# Reading a nanobody interface through its substitutions

The target, a transcriptional regulator from Pseudomonadota: MKPGHAVCALRALAHDSRLAAFRLLVQAGPGGLTVGELREALDLPPATLTAHLNQLRANGLVVDEREGRVIRVRADYAAMEALLGSLTENCCGGQACPPSKPGNPPALPKSRKTTR

The starting nanobody: EVQLLESGGGLVQPGGSLRLSCAASGFTILPYAMSWVRQAPGKGPEWVSGIDAVEGDTYYADSVKGRFTISRDNSKNTLYLQMNSLRAEDTAVYYCAKDRTYRVSPTDFSYRGQGTLVTVSS

Predicted complex (target, then binder):
Amino acid sequence: MKPGHAVCALRALAHDSRLAAFRLLVQAGPGGLTVGELREALDLPPATLTAHLNQLRANGLVVDEREGRVIRVRADYAAMEALLGSLTENCCGGQACPPSKPGNPPALPKSRKTTR
Amino acid sequence: EVQLLESGGGLVQPGGSLRLSCAASGFTILPYAMSWVRQAPGKGPEWVSGIDAVEGDTYYADSVKGRFTISRDNSKNTLYLQMNSLRAEDTAVYYCAKDRTYRVSPTDFSYRGQGTLVTVSS
Repeated sequence: MKPGHAVCALRALAHDSRLAAFRLLVQAGPGGLTVGELREALDLPPATLTAHLNQLRANGLVVDEREGRVIRVRADYAAMEALLGSLTENCCGGQACPPSKPGNPPALPKSRKTTR
Repeated sequence: EVQLLESGGGLVQPGGSLRLSCAASGFTILPYAMSWVRQAPGKGPEWVSGIDAVEGDTYYADSVKGRFTISRDNSKNTLYLQMNSLRAEDTAVYYCAKDRTYRVSPTDFSYRGQGTLVTVSS
């Protein structure tokens, strides 16, 4: 992937709602999600979601499939892999990268607060 | 249409374990946060546990932390609650609930199921 394309893809993902939408679509697999499901889950006005999806579409990160009156959206997995490949190309100059922080087995599950 | 069907309840002795399941139909759970809510006889509903979409972070009421584990299997469109070290005060009807959004909100559900009864008694 050319550097200019990678920068544009990263700009398209540099927004809380767009990143959440893209991750939901990646997790949904080839079946994707409907525009309605995305709008509801992200709690977005229709025009706002449309603008976000258009930015993702324009940068080749998602594709549409029409099912009658319903639009289904999927992640473009080849585009995602090309972006990740661009970011990790020649990692550590082609040599082994330093290992992840070595350590003990994971601690007990983290406590989560019930407040925001 | 949208349905949430809980199962796995029953009678169990204190200290015992149960695994609840919630099968969703009419929608995919994948983009939504999901929760378990319980209602003991003569009491109001109590949020028990929730799990976010996307990152899958889990949340627990203080009364169940360390004993209950929420999980989801998006490929089976199913939510689970593993309940260990059960106590008499855990006796309740347990409901599966769909959140409106991908983040847990303990008081803001769009749907809930019919419930499954858990009775903890010696």

The target site is mostly helical. It offers a nonpolar patch (Ala20, Leu24, Ala28, Leu33, Ala41, Leu42) alongside Arg23, Gln27 and the acidic Glu37, Glu40 and Asp43. The nanobody meets it with Leu30, Pro31 and Tyr32 in CDR1, Val54 and Glu55 in CDR2, and Lys98, Arg100, Thr101 and Tyr102 in CDR3. Numbering is sequential along each chain.

Every structure here, like every gain, loss or tie, is computed rather than measured. Each mutant is built from the baseline, the best nanobody so far, and compared with it.

## Tyr102Gly

Is predicted binding preserved, improved or reduced following Tyr102Gly? Reduced. Tyr102 rests against target Ala20 and Leu42 and shares a backbone hydrogen bond with Ala41. With glycine, the binder cannot be placed reliably, perhaps because losing the side chain both removes contact and loosens the loop.

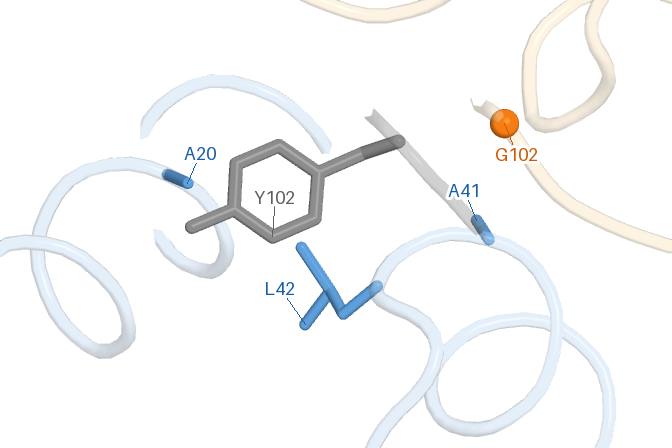
Tyr102Gly, with the old side chain gray, the new residue orange, and target Ala20, Ala41 and Leu42 blue. Only one of the repeated predictions is pictured each time, with dashes for its possible hydrogen bonds; only those that persist from model to model count as bonds in the text.

## Val54His and Tyr102Val

Should we expect Val54His with Tyr102Val to improve the binder? No, expect a steep decline. Val54 lies against target Arg23 and Leu24, so two contact points change at once. No dependable binding arrangement emerges, and either substitution could be responsible.

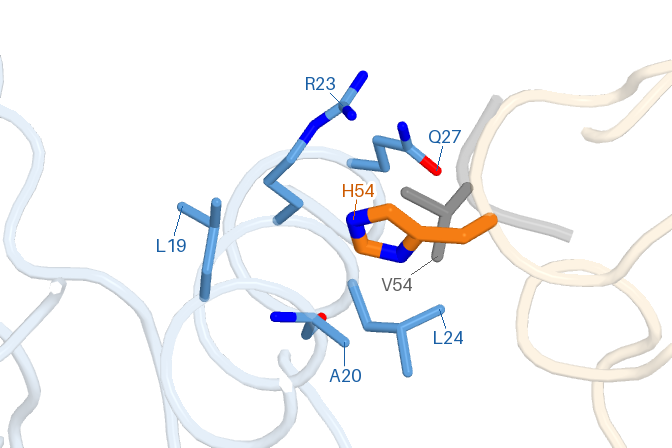
Val54His overlaid on the baseline pose, near target Arg23, Leu24 and Gln27.

## Tyr32Phe

Is Tyr32Phe a predicted improvement or a regression? An improvement, and the new baseline. Removing the hydroxyl costs a hydrogen bond to target Glu40, but the ring still meets Glu40 and Ala41, suggesting that it is the useful part. The binder shifts: its Thr28 gains a hydrogen bond to target Glu37, while its Arg100 loses a salt bridge to Asp43.

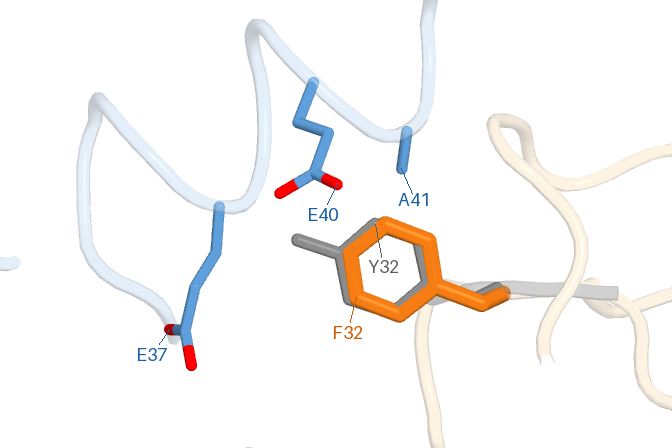
Tyr32Phe beside target Glu37, Glu40 and Ala41.

## Glu55Asp and Pro106Gly

What is the computed verdict on Glu55Asp with Pro106Gly: tighter, looser or the same? Tighter, so both carry forward. The shorter acid keeps the salt bridge to target Arg23, and position 106 has no stable contact either way. As the binder moves, its Pro31 picks up target Ala41 and its Thr28 lets go of Glu37. Neither substitution can take sole credit.

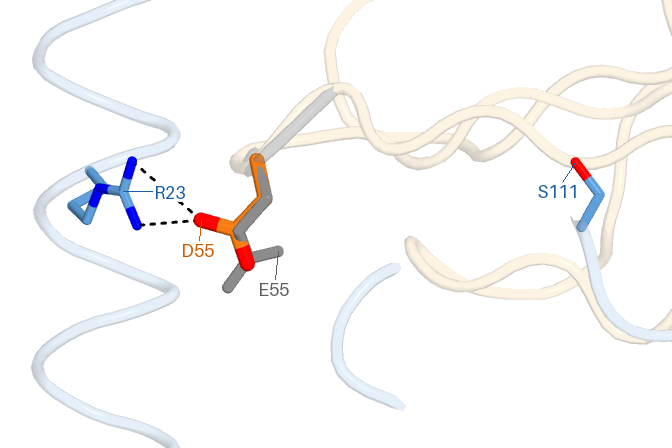
Glu55Asp with target Arg23 and Ser111.

## Tyr59Leu

Does Tyr59Leu preserve, improve or reduce modelled binding? It preserves it. Neither side chain engages the target consistently, and the baseline keeps tyrosine.

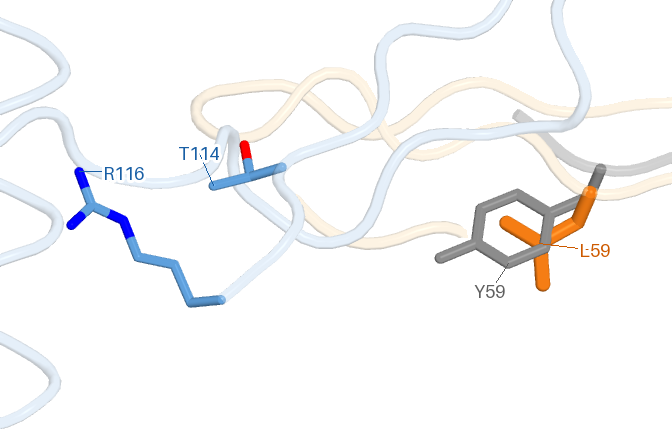
Tyr59Leu with target Thr114 and Arg116.

## Val54Leu

If we introduce Val54Leu, should we expect a better binder? Yes, and it becomes the baseline. Leucine keeps the contacts with target Arg23 and Leu24 and the backbone hydrogen bond to Gln27, and also reaches Ala20. Its extra carbon probably fills the nonpolar patch better. Elsewhere, binder Trp47 meets target Arg116, while binder Pro31 and Tyr102 release Ala41 and Ala20, respectively.

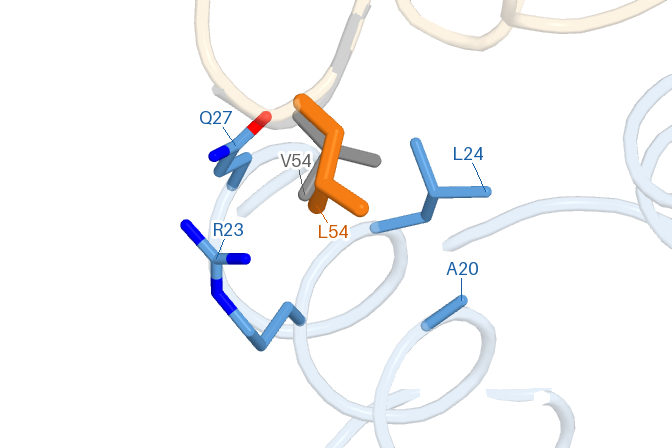
Val54Leu among target Ala20, Arg23, Leu24 and Gln27.

## Tyr59Gln

Is Tyr59Gln a predicted step forward or back? Neither; it performs on par and is not kept. Tyr59 now grazes target Arg112 and Thr114, whereas glutamine finds no lasting partner. The binder shifts and its Trp47 leaves target Arg116, suggesting that these contacts matter little.

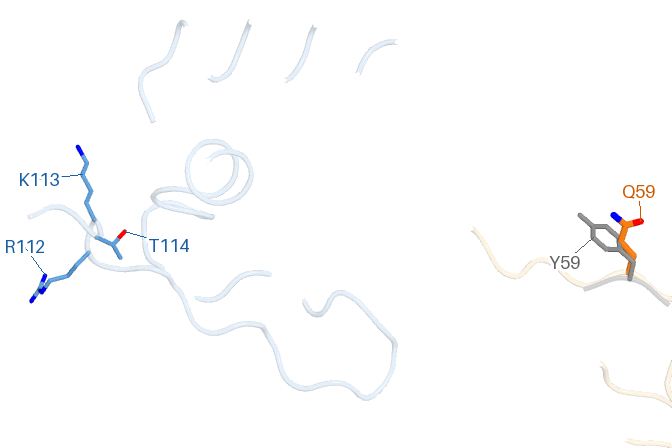
Tyr59Gln near target Arg112, Lys113 and Thr114.

## Gly106Gln

Is modelled binding tighter, looser or the same with Gly106Gln? About the same, so glycine stays. Neither residue holds on to the target, and the binder's Trp47 contact again disappears at no evident cost.

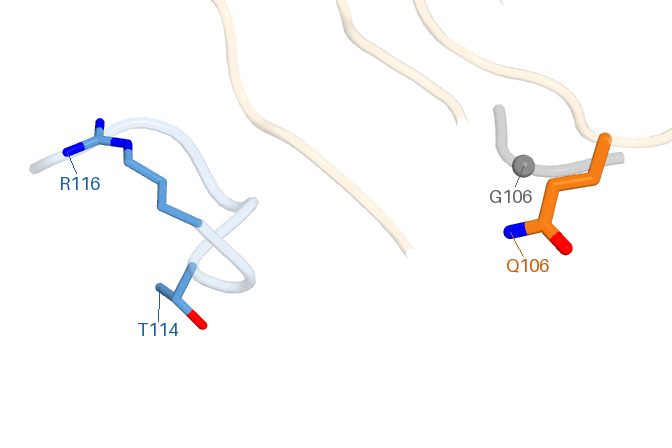
Gly106Gln with target Thr114 and Arg116.

## Leu54Glu

What happens to predicted binding after Leu54Glu? It falls sharply. Glutamate forms a salt bridge with target Arg23 but gives up Leu24, and binder Asp55 loses its own bridge to Arg23. The likely result is one bridge traded for another, with a charge pressed onto a nonpolar surface. Contacts regained by binder Pro31 and Tyr102 do not compensate.

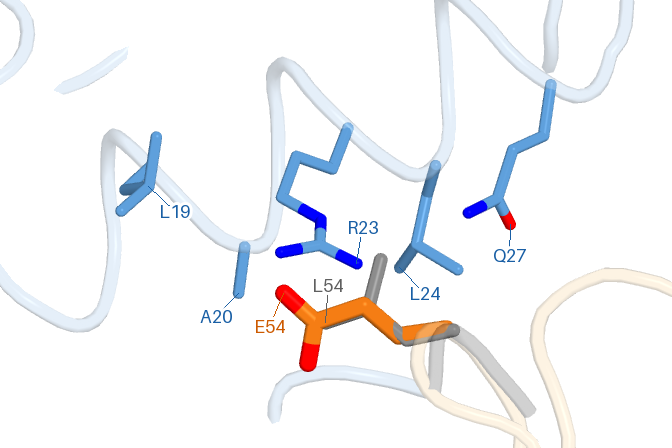
Leu54Glu among target Ala20, Arg23, Leu24 and Gln27.

## Pro31Tyr, Leu54Val and Tyr102Gly

Should we expect a gain from Pro31Tyr, Leu54Val and Tyr102Gly together? No, expect a large loss. The complex has no convincing geometry. Val54 and Gly102 each fare worse in earlier comparisons, so we cannot isolate the effect of replacing Pro31, which sits against target Leu24 and Leu33.

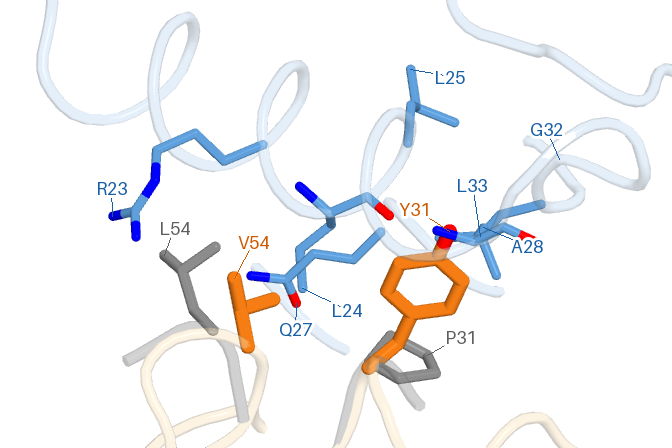
Pro31Tyr and Leu54Val overlaid on the baseline pose, near target Arg23, Leu24 and Leu33.

## Pro31Glu, Phe32Leu and Tyr102Phe

Is combining Pro31Glu, Phe32Leu and Tyr102Phe a computed improvement or a regression? A large regression. Three contact residues change, and the binder's placement becomes uncertain. An acid beside target Leu24 and Leu33 is one plausible cause, though it is not tested alone.

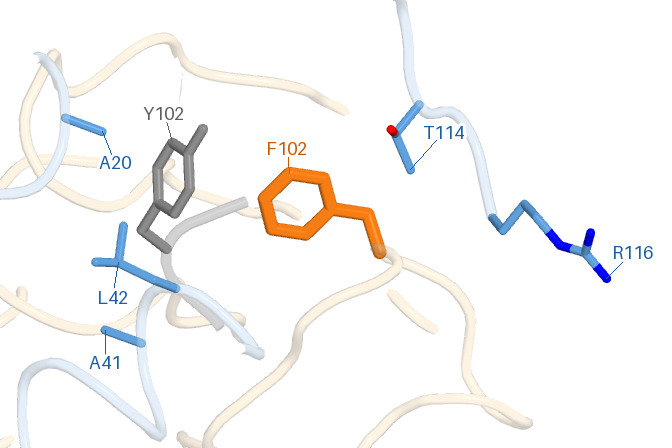
Tyr102Phe overlaid on the baseline pose, near target Ala20, Ala41 and Leu42.

## Arg100Gly

Does Arg100Gly make predicted binding tighter, looser or no different? Much looser. Both residues only brush target Glu40 and Ala41, so direct contacts do not explain the drop. The binder shifts and loses its Trp47 contact; glycine may leave CDR3 too flexible.

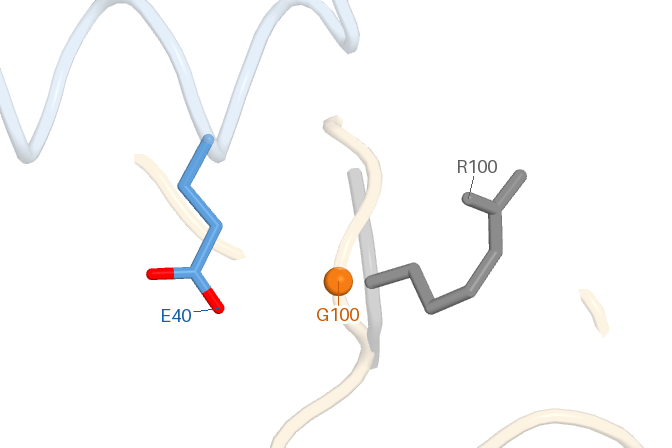
Arg100Gly near target Glu40, with the old binder overlaid on the new pose.

## Pro31Ile

Is computed binding preserved, improved or reduced by Pro31Ile? Reduced. Isoleucine keeps target Leu24 and Leu33 and adds Ala41, while the binder moves and its Trp47 disengages. Proline's rigid ring may shape CDR1 in a way that outweighs the extra contact.

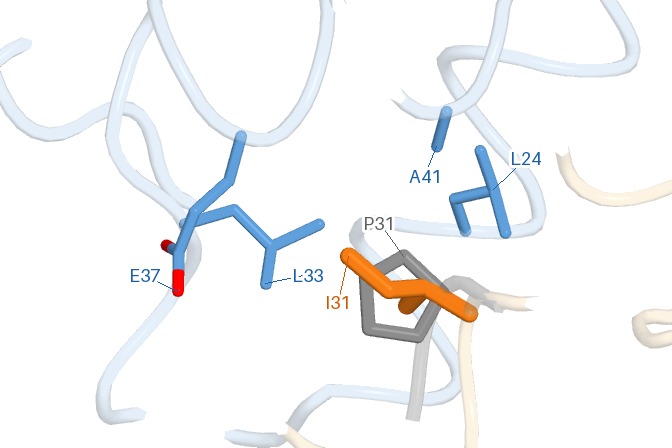
Pro31Ile among target Leu24, Leu33 and Ala41.

## Tyr102Arg, Thr107Gly and Phe109Val

Should Tyr102Arg, Thr107Gly and Phe109Val improve the binder? Yes, improvement is expected, and all three join the baseline. Arg102 keeps the backbone hydrogen bond to target Ala41 and leans on that residue instead of Leu42. Positions 107 and 109 have no regular contacts before or after. The binder shifts, losing its Trp47 contact, and the source of the gain remains unclear.

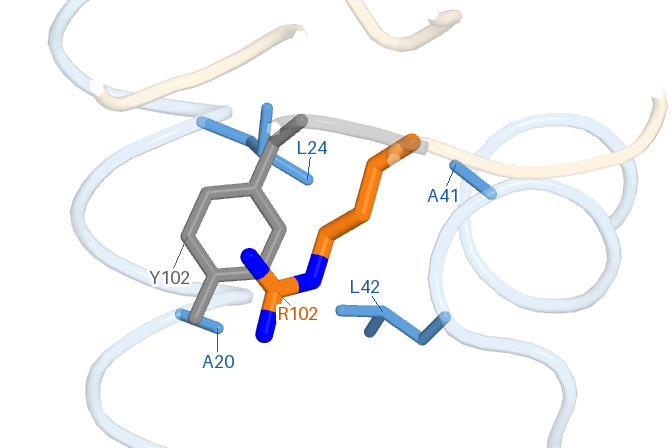
Tyr102Arg with target Ala20, Leu24, Ala41 and Leu42.

## Phe32Arg, Leu54Thr and Arg102Phe

Are Phe32Arg, Leu54Thr and Arg102Phe together a predicted advance or a setback? A major setback. No trustworthy complex results. Losing the ring against target Glu40 and Ala41, or the leucine against Ala20 and Leu24, could explain it, but the three effects cannot be separated.

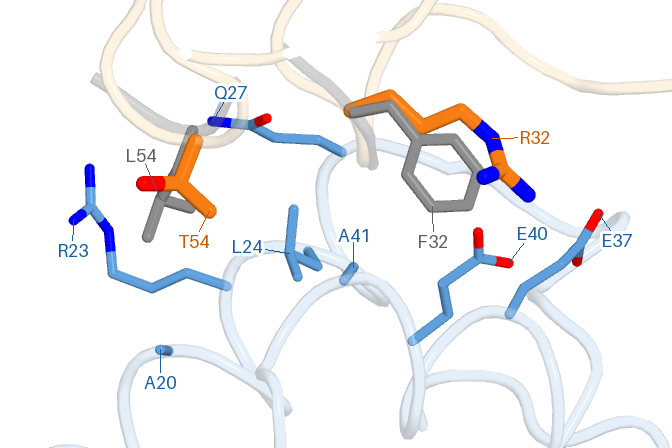
Leu54Thr and Phe32Arg overlaid on the baseline pose, near target Arg23, Leu24, Glu40 and Ala41.

## Thr101Tyr

What is the modelled verdict on Thr101Tyr? Far looser binding. Both residues lie against target Asp43, so the contacts offer no explanation. The bulky ring may fit this part of the loop poorly.

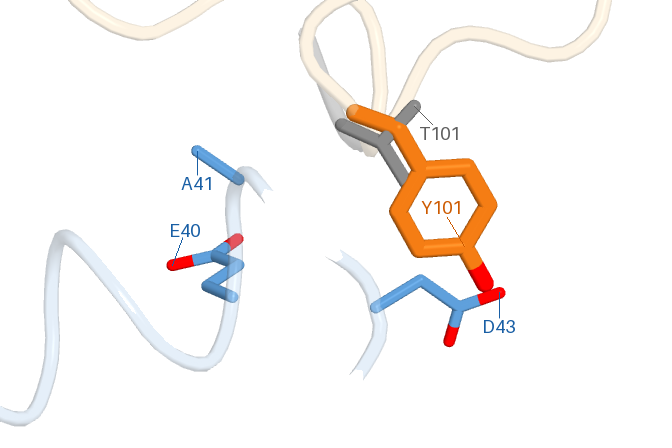
Thr101Tyr beside target Glu40, Ala41 and Asp43.

## Thr101Arg

Does Thr101Arg preserve, improve or reduce predicted binding? It reduces it. Arginine also touches target Asp43, but forms no salt bridge despite its opposite charge. With tyrosine losing too, this position seems to prefer a compact residue.

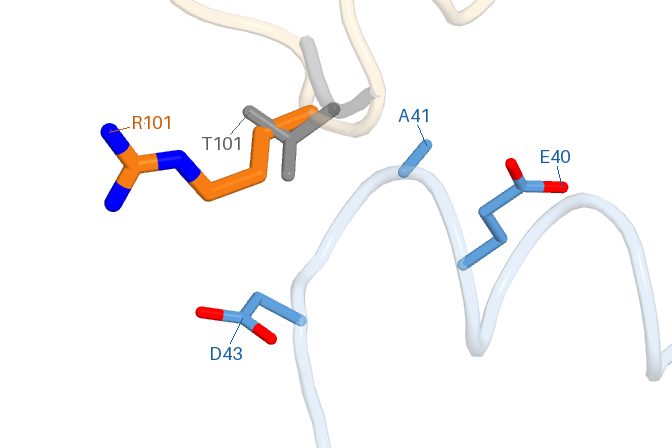
Thr101Arg beside target Glu40, Ala41 and Asp43.

## Leu30Phe and Ser105Arg

Would we expect Leu30Phe with Ser105Arg to help? No, expect a steep decline. Phenylalanine keeps target Gln27 and Ala28 and adds Leu24, while Arg105 skims Asp43 where serine had no stable contact. These added contacts do not account for the loss, and either substitution could cause it.

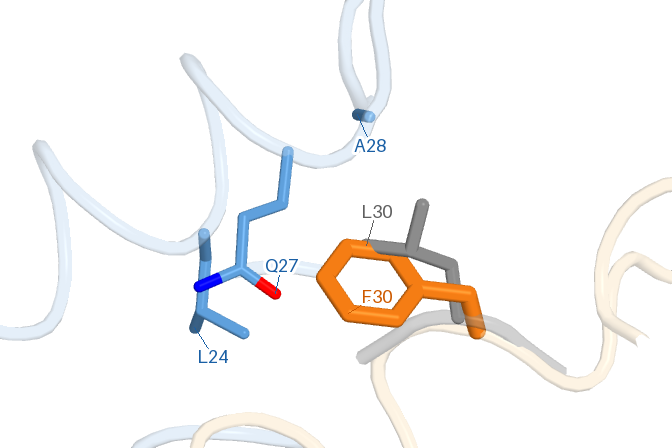
Leu30Phe with target Leu24, Gln27 and Ala28.

## Phe32Ser, Lys98Arg and Thr101Ala

Is the Phe32Ser, Lys98Arg and Thr101Ala mutant a predicted improvement or a regression? A severe regression. In the baseline, Phe32 covers target Glu40 and Ala41, Lys98 forms a salt bridge with Glu40, and Thr101 meets Asp43. Changing all three leaves the binder without a reliable position, possibly because its hold on this acidic stretch is disrupted.

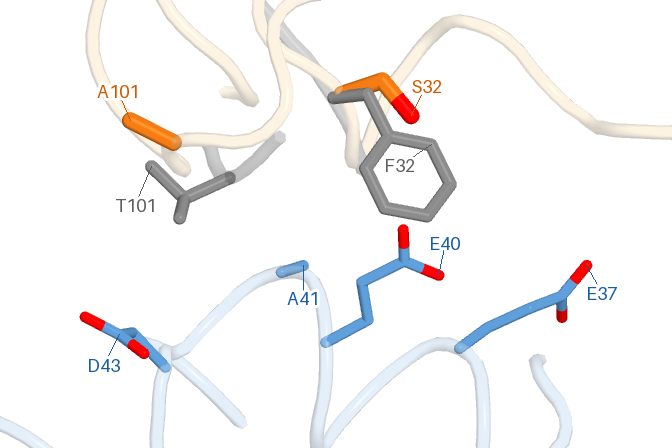
Phe32Ser and Thr101Ala overlaid on the baseline pose, near target Glu40, Ala41 and Asp43.

## What this target wants

The best design overall: EVQLLESGGGLVQPGGSLRLSCAASGFTILPFAMSWVRQAPGKGPEWVSGIDALDGDTYYADSVKGRFTISRDNSKNTLYLQMNSLRAEDTAVYYCAKDRTRRVSGGDVSYRGQGTLVTVSS

It carries Tyr32Phe, Val54Leu, Glu55Asp, Tyr102Arg, Pro106Gly, Thr107Gly and Phe109Val. It ranks far above the start in the predictions, with moderate confidence in its modelled interface.

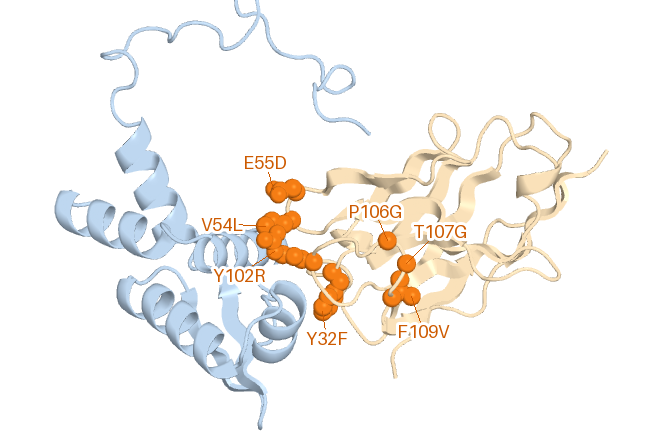
The final complex, with the target pale blue, the binder pale orange, and side chains that differ from the start as orange spheres.

On the target's nonpolar patch, the predictions favor well-fitted hydrophobic side chains: binder Leu54 against Ala20 and Leu24, Pro31 against Leu24 and Leu33, and Phe32 against Ala41 and neighboring Glu40. Binder Leu30 extends this surface to Gln27 and Ala28, though it is never changed alone.

Around the patch, the favored design pairs its Asp55 with target Arg23 and its Lys98 with Glu40, and sets the compact Thr101 against Asp43. Binder position 102 makes a backbone hydrogen bond to target Ala41 as either tyrosine or arginine. Positions 59 and 106 tolerate the substitutions tried.

The predictions argue against an acid at binder position 54, large residues at 101, glycine at 100 or 102, and isoleucine in place of Pro31. They appear to reward fit and loop shape more than added contacts alone.